The target was methylated-DNA--protein-cysteine methyltransferase.

Target sequence: MRTEYIDAVLRIAALIPSGRVLAYGDVAEMINNGGPRPIGSVMSHYGDQVPWWRVLRASGRPPEGHDERALAQYRLEQTPLRGKTSGEDSSWRVDIVQARWQPDEQSWLEIDRIADSLEPAVRVLSEPDDLMGS

Starting nanobody, numbered sequentially along the chain: QVQLQESGGGLVQAGGSLRLSCVASGRPVSTMVMVWFRQAPGKERKFVAAINREATAYAESVKGRFTISRDNAKNTVHLQMNSLKPEDTAVYYCHSFVDPKFRDYWGKGTQVTVSS

Predicted complex (target, then binder):
């Protein structure tokens, strides 16, 4: 996985305001590159330096293996939750419909700059005719 | 490595007050998320209060009665418990995690008993 892609994902995660979240697919759409799986992989391996609990699964569940750590952060940020947060049937999740970040115009400008930083410098199919038609 | 030690528990009459302390070693409390949980006998552990650098949070059952605070000079987090009720009787645990390593630390707990 390229360093530029990792950095872009982490920079978008760092923009998410307290009390707001994005699903992995939301981040993937913002950078216009790949699907939600690579986003989840970046957050799992490299997310510890950013507000990682603000990027989560589309179901509203936090990254796997971090439920209690994420819940503490959601409580501190007053992130909308639903479901039971304690007990044998602890089935809480973020109420992602309420909590989803809706970036303002200035935030979208920054998101677009981050996404543009991913553009490869290489012109692959416009110069050599012997490259496979892709 | 982080170690947490709770103190300040005891027996108190309903309506009384106690102040719990959680002393951390190995890392500044200002860099940690600190959480108080409580557990009554035979019951599940329940969230009480949390603090990080900028914010605090409380369980609904303790809002207005309990106050969490941090003393960076003594590397200690406090839980001031006022207007105590018999249902506040529990072992109180200090819990912390440290980003980015996701290590969890627990104290041994301190008993709070509120008599009616």
């Amino acid at each position: 996985m390229r360093t530029e892609y990792i950095d872009a994902v982490l920079r978008i995660a760092a923009l998410i305001p307290s009390g707001r979240v994005l699903a992995y697919g939301d981040v993937a759409e913002m950078i216009n590159n790949g699907g939600p799986r690579p986003i989840g992989s970046v957050m799992s391996h490299y997310g510890d330096q950013v507000p990682w609990w603000r990027v989560l699964r589309a179901s509203g569940r936090p990254p796997e293996g971090h439920d209690e750590r994420a819940l503490a952060q959601y409580r501190l940020e007053q992130t909308p939750l639903r479901g039971k947060t304690s007990g044998e049937d602890s089935s809480w999740r973020v109420d992602i419909v309420q909590a989803r970040w809706q970036p303002d115009e200035q935030s979208w400008l920054e998101i677009d700059r981050i996404a543009d930083s991913l553009e490869p410098a290489v012109r692959v199919l416009s110069e050599p005719d012997d490259l496979m038609g892709s | 490595q982080v170690q947490l030690q709770e103190s300040g528990g005891g027996l108190v009459q309903a309506g009384g007050s106690l102040r719990l302390s959680c002393v951390a070693s190995g890392r500044p409390v200002s860099t940690m998320v600190m959480v108080w949980f409580r557990q009554a006998p035979g019951k599940e552990r329940k969230f009480v209060a949390a603090i990080n650098r900028e914010a605090t949070a409380y369980a609904e059952s303790v809002k207005g009665r309990f106050t969490i605070s941090r003393d960076n000079a003594k590397n200690t987090v406090h839980l001031q418990m006022n207007s105590l009720k018999p249902e506040d009787t529990a072992v109180y645990y200090c819990h912390s995690f440290v980003d980015p390593k996701f290590r969890d630390y627990w104290g041994k707990g301190t008993q709070v008993t509120v008599s009616s």

All structures here, and the effect of every sequence change, were inferred from computer predictions rather than measured.

The first candidate made three swaps in the starting nanobody, which served as the reference: A55S in CDR2, and D99N and P100G in CDR3. Binder A55 had grazed target L76, D99 had lain loosely near target D48, W52, W53 and Q73, and P100 had rested against target D48 and Q49. Predicted binding with these swaps worsened sharply. The variant had no reliable placement on the target, so its contacts could not be read. Glycine may have loosened a loop that proline had stiffened, but no swap could be singled out.

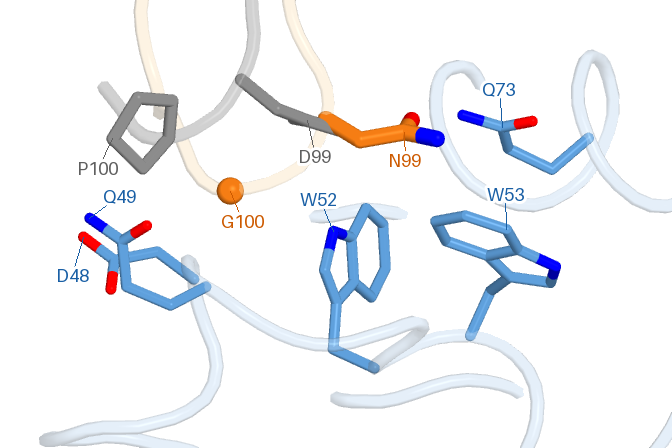
D99N and P100G near target D48, Q49, W52, W53 and Q73, designs superimposed, with old side chains gray, new ones orange and target residues blue. Dashes in these pictures mark polar contacts in a single prediction; only those that persist from model to model count as bonds in the text.

The next candidate carried F97G, P100L and F102L, all in CDR3. Binder F97 had lain against the target helix at R69, A72 and Q73, and P100 against the target's D48–Q49 loop. F102 had touched target D48, W52, H66 and R69, its backbone hydrogen-bonded to R69. With these swaps, the binder was expected to bind far less tightly. No dependable complex emerged. Losing two aromatic rings together probably removed much of CDR3's contact surface.

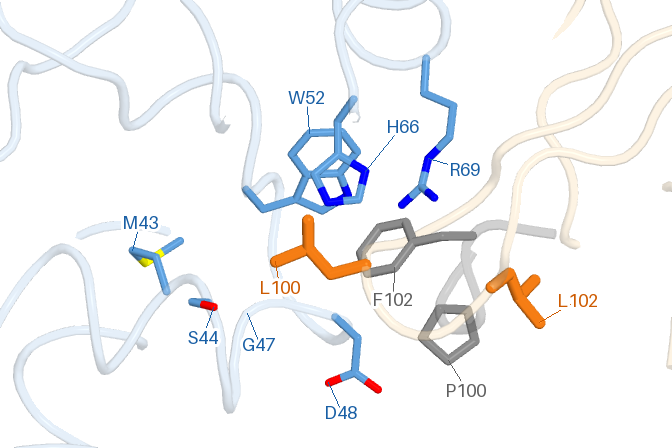
F102L and P100L with target M43, G47, D48, W52, H66 and R69.

A57I was paired with F102R. Binder A57, in CDR2, had sat against the helical target residues R75 and L76, and F102 among target D48, W52, H66 and R69. This variant was likely to bind much less avidly than the reference, and its position on the target was uncertain. Arginine could have brought a positive charge too near target R69, or isoleucine could have crowded the helix.

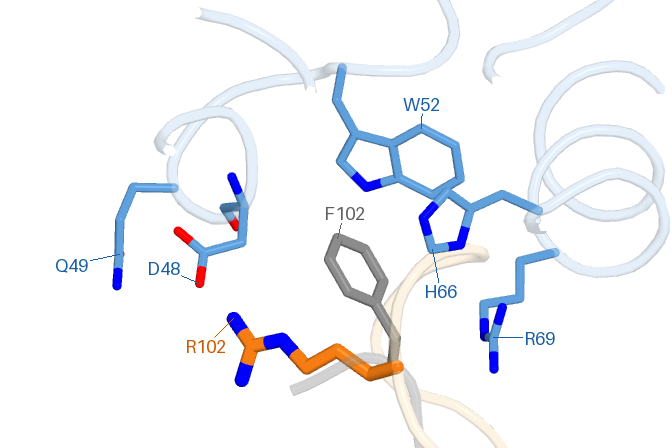
F102R with target D48, Q49, W52, H66 and R69, designs superimposed.

A55S and P100G were then tried as a pair, altering the binder's light touch on target L76 and the proline lying against target D48 and Q49. It seemed from the prediction that this variant bound far less strongly than the reference. It too lacked a credible binding mode. The first candidate's loss therefore did not require D99N, although the shares of the other two swaps remained unresolved.

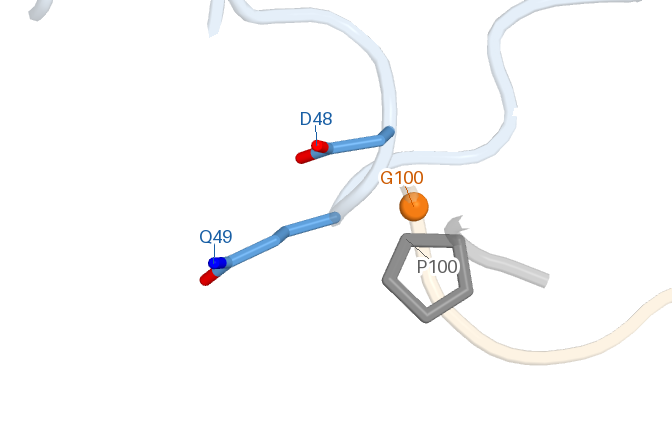
P100G beside target D48 and Q49.

Another candidate combined F97E and F102I. The binder's two rings had flanked target R69, with F97 also reaching target A72 and Q73, and F102 reaching target D48, W52 and H66. With these swaps, the computed affinity fell steeply, and no trustworthy contacts were obtained. Glutamate might in principle pair with R69, but neither it nor isoleucine offers a broad, flat face, which may have mattered more.

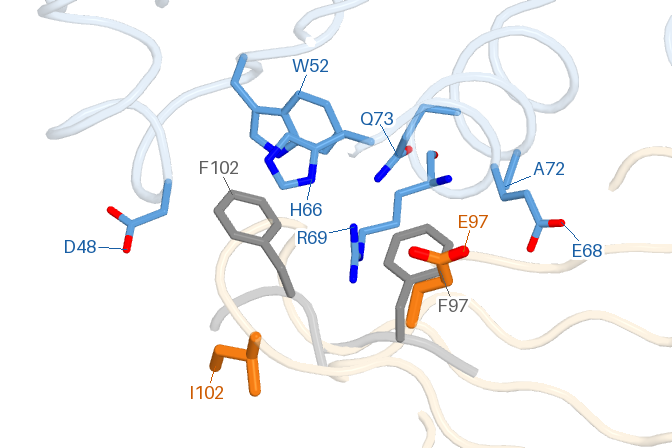
F102I and F97E with target D48, W52, H66, R69, A72 and Q73, designs superimposed.

A50P came together with D99S. Binder A50, in CDR2, had touched target L76, while D99 had only skirted target D48, W52, W53 and Q73. Compared with the reference, this binder showed a large loss of predicted affinity. Its docking was left unresolved. Proline lacks the backbone hydrogen that a strand uses for pairing, so it may have distorted the base of CDR2, though serine's part was not tested separately.

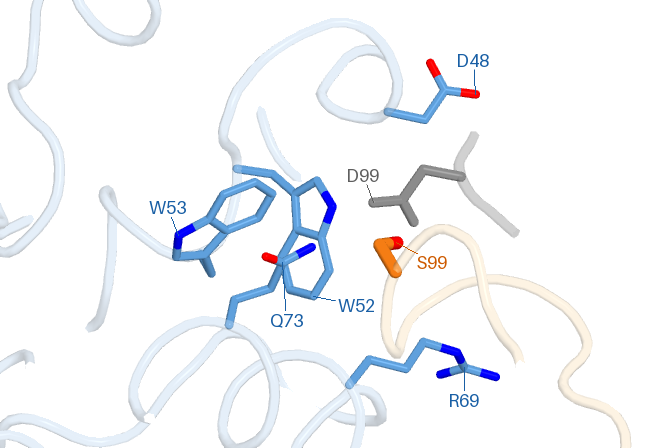
D99S near target D48, W52, W53, R69 and Q73, designs superimposed.

The following candidate carried F97P and F102H. In the reference, binder F97 had covered target R69, A72 and Q73, and F102 had nestled by target W52 and H66. Modelled binding with the pair worsened greatly, leaving no convincing arrangement of the two chains. Histidine kept a ring at 102, albeit a smaller and more polar one. Proline both removed the aromatic face at 97 and constrained the backbone, plausibly reshaping CDR3.

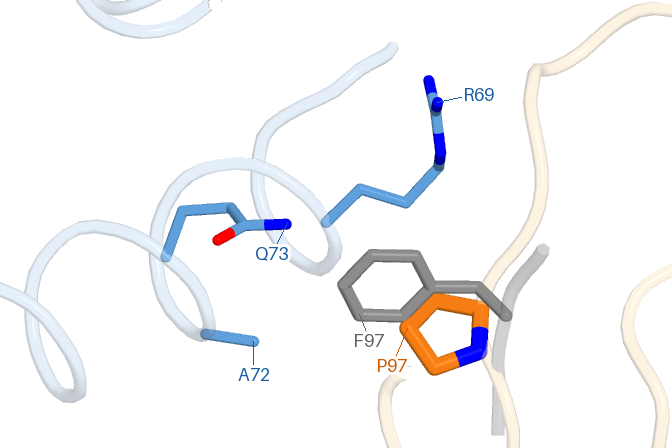
F97P against target R69, A72 and Q73.

A57D, F97Y and D99S were made together. Binder A57 had contacted target R75 and L76, F97 had contacted target R69, A72 and Q73, and D99 had been at the fringe of the interface. With the three swaps, the binder was expected to bind much less tightly. It could not be placed with confidence. Aspartate may have been a poor neighbour for the nonpolar target L76 despite the nearby R75, so the result did not show that tyrosine itself was unsuitable.

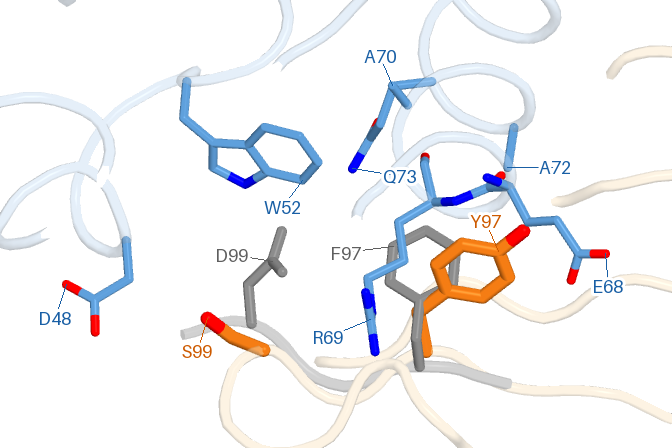
F97Y and D99S with target D48, W52, R69, A72 and Q73, designs superimposed.

A57V and D99N changed the binder alanine next to target R75 and L76, and the aspartate that brushed target D48, W52, W53 and Q73. The variant was likely to bind far less avidly than the reference, with no well-defined complex. Isoleucine, aspartate and valine at 57 had now all appeared in heavy predicted losses. That suggested little room against the helix, although each had been accompanied by other swaps.

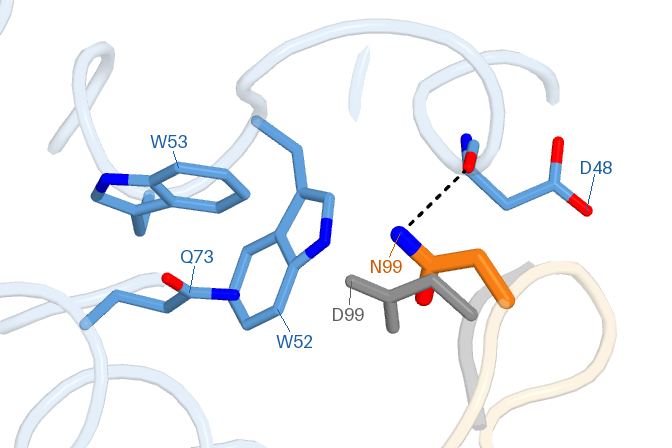
D99N near target D48, W52, W53 and Q73.

Two adjacent CDR2 swaps followed, I51L and N52D. Binder I51 had only glanced off target L76, whereas N52 had pressed against it. In the modelling, this variant seemed to bind much less strongly than the reference. Its contacts could not be assigned. Aspartate has nearly the shape of asparagine, so its charge beside a leucine was one possible cause, and a disturbance of CDR2 by the reshaped side chain at 51 was another.

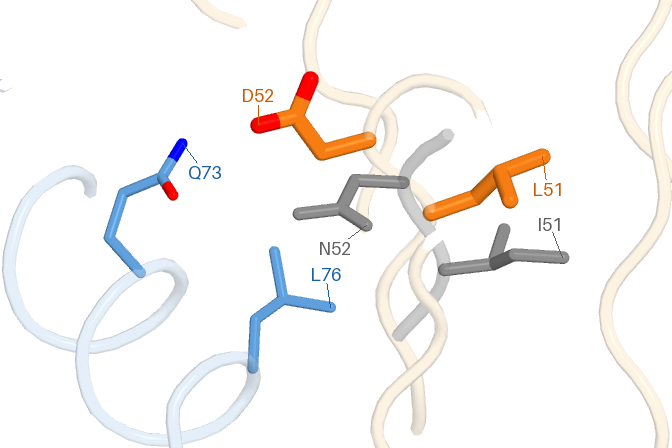
N52D and I51L beside target Q73 and L76.

N52R was combined with F102G. Binder N52 had leaned on target L76, and the F102 side chain had met target D48, W52, H66 and R69. With these swaps, predicted affinity fell, and the starting design remained the reference. Binder R52 touched target L76 and E77, formed a salt bridge with E77 and hydrogen-bonded to Q73, but also came close to the like-charged target R54. G102 kept only the backbone hydrogen bond to target R69. The lost ring contacts and the repulsion probably outweighed the new bonds.

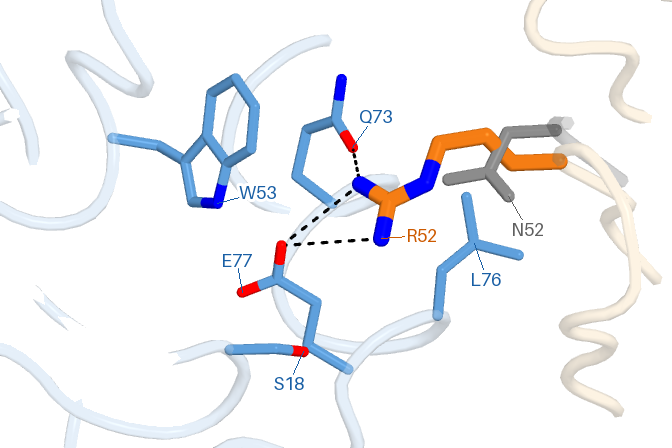
N52R with target W53, Q73, L76 and E77.

The next candidate paired P100G with R103D in CDR3. Binder P100 had rested on target D48 and Q49, while R103 had made no consistent contact. Compared with the reference, this binder showed a gain in predicted affinity, and it became the new reference. The nanobody shifted on the target. G100 lay lightly along target G47 to V50, W52 and W53, and D103 grazed target R69. Binder V35 gained contact with target A72, F37 met target E68, and E44 hydrogen-bonded to the backbone of target S90. Binder E44 no longer lay against target G87, nor the F102 side chain against target R69.

P100G had earlier appeared in two heavy predicted losses, both with A55S and without R103D, so its effect apparently depended on context. Replacing a positive charge with a negative one near target R69 may have helped a more flexible loop settle, but neither swap was tested alone.

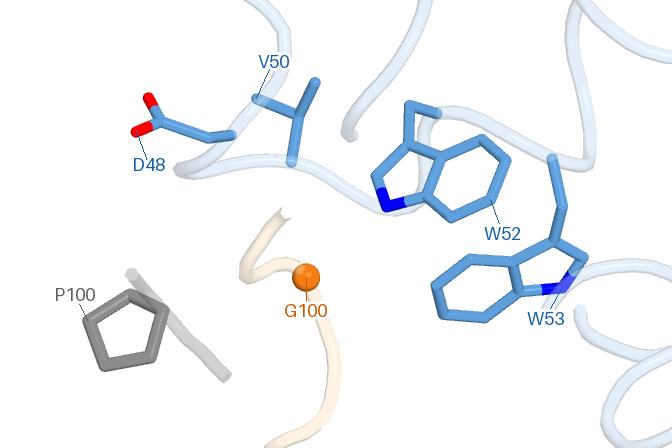
P100G with target D48, V50, W52 and W53, designs superimposed.

A55S, D99N and D104G were made on this reference. Binder A55 had grazed target L76, D99 now hydrogen-bonded to target Q73, and D104 lay against target R69 in a salt bridge. Predicted binding with these swaps improved, and all three were carried into the new reference. S55 still only brushed target L76, N99 lightly touched target D48 and Q49, and G104 made marginal contact with target R69. The nanobody shifted again: its F37 reached target R69, and its K46 left target E88 for a salt bridge with target E68, while its E44 lost the hydrogen bonds to target S90.

The swapped residues had given up bonds, so their own contacts did not explain the gain. The repositioned framework was a more likely source. A55S and D99N, both present in earlier predicted losses, were at least tolerated in this setting.

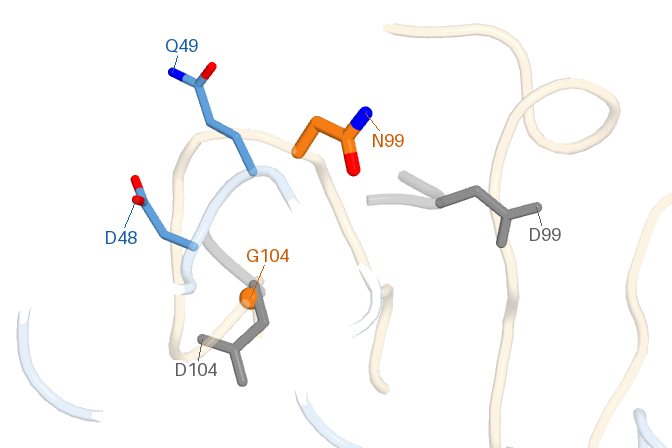
D99N and D104G with target D48 and Q49, designs superimposed.

S55G and G100P were tried next. Binder S55 had made faint contact with target L76, and G100 had formed a backbone-to-backbone hydrogen bond with target D48. With these swaps, the binder was expected to bind far less tightly than the reference, and it had no reliable docking position. Proline cannot donate a backbone hydrogen bond and restricts the loop's shape. Although it had served in the starting design, it probably did not fit the rearranged CDR3, and S55G may also have contributed.

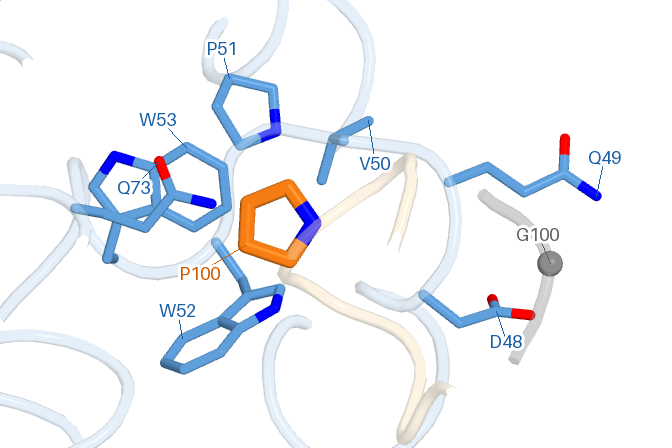
G100P with target D48, Q49, V50, W52 and W53, designs superimposed.

V33I was paired with G100R. Binder V33, in CDR1, had just reached target Q73 and L76, while G100 held the backbone bond to target D48. The variant was likely to bind much less avidly than the reference, and no credible complex was found. Arginine could in principle pair with D48, but the close approach of the two backbones may have left no room for it. Crowding by isoleucine could not be excluded.

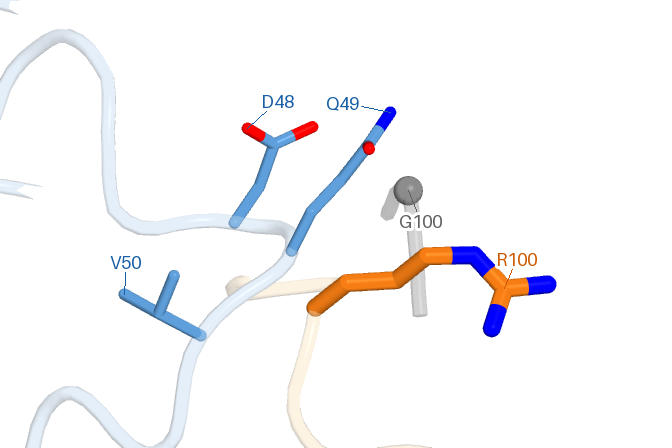
G100R with target D48, Q49 and V50, designs superimposed.

The best design overall carried A55S, D99N, P100G, R103D and D104G. It was predicted to bind far better than the start, with moderate confidence in its interface.

Final sequence: QVQLQESGGGLVQAGGSLRLSCVASGRPVSTMVMVWFRQAPGKERKFVAAINRESTAYAESVKGRFTISRDNAKNTVHLQMNSLKPEDTAVYYCHSFVNGKFDGYWGKGTQVTVSS

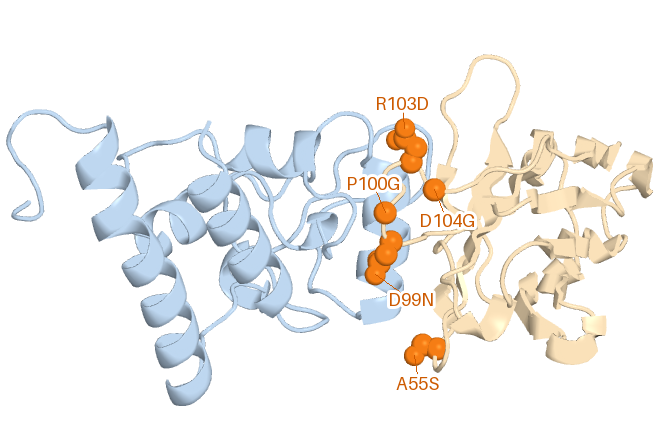
The final complex, with the target pale blue, the binder pale orange and the side chains that differ from the start as orange spheres.

The predictions favored a binder that covered the target helix from E68 to L76 while CDR3 reached the D48 loop. Aromatic side chains carried much of this interface. Binder F97 met target W53, R69 and Q73, F102 met target G47, D48, W52 and H66, and F47 met target L71, A72 and R75. Binder F37, H95 and W106 also gathered around target R69. Small or neutral residues lined the helix, with binder V35 at target A72, and A50, N52 and A57 at target L76. The framework lysines K46 and K43 formed salt bridges with target E68 and E88, respectively.

In CDR3, the predictions favored glycine at 100 in the company of aspartate at 103, and did not require the salt bridge from 104. They disfavored candidates that replaced F97 or F102, enlarged A57, put proline at 50 or a charge at 52, or gave G100 a side chain once its backbone had bonded to target D48. Every candidate carried several swaps, so these preferences described combinations more firmly than single positions.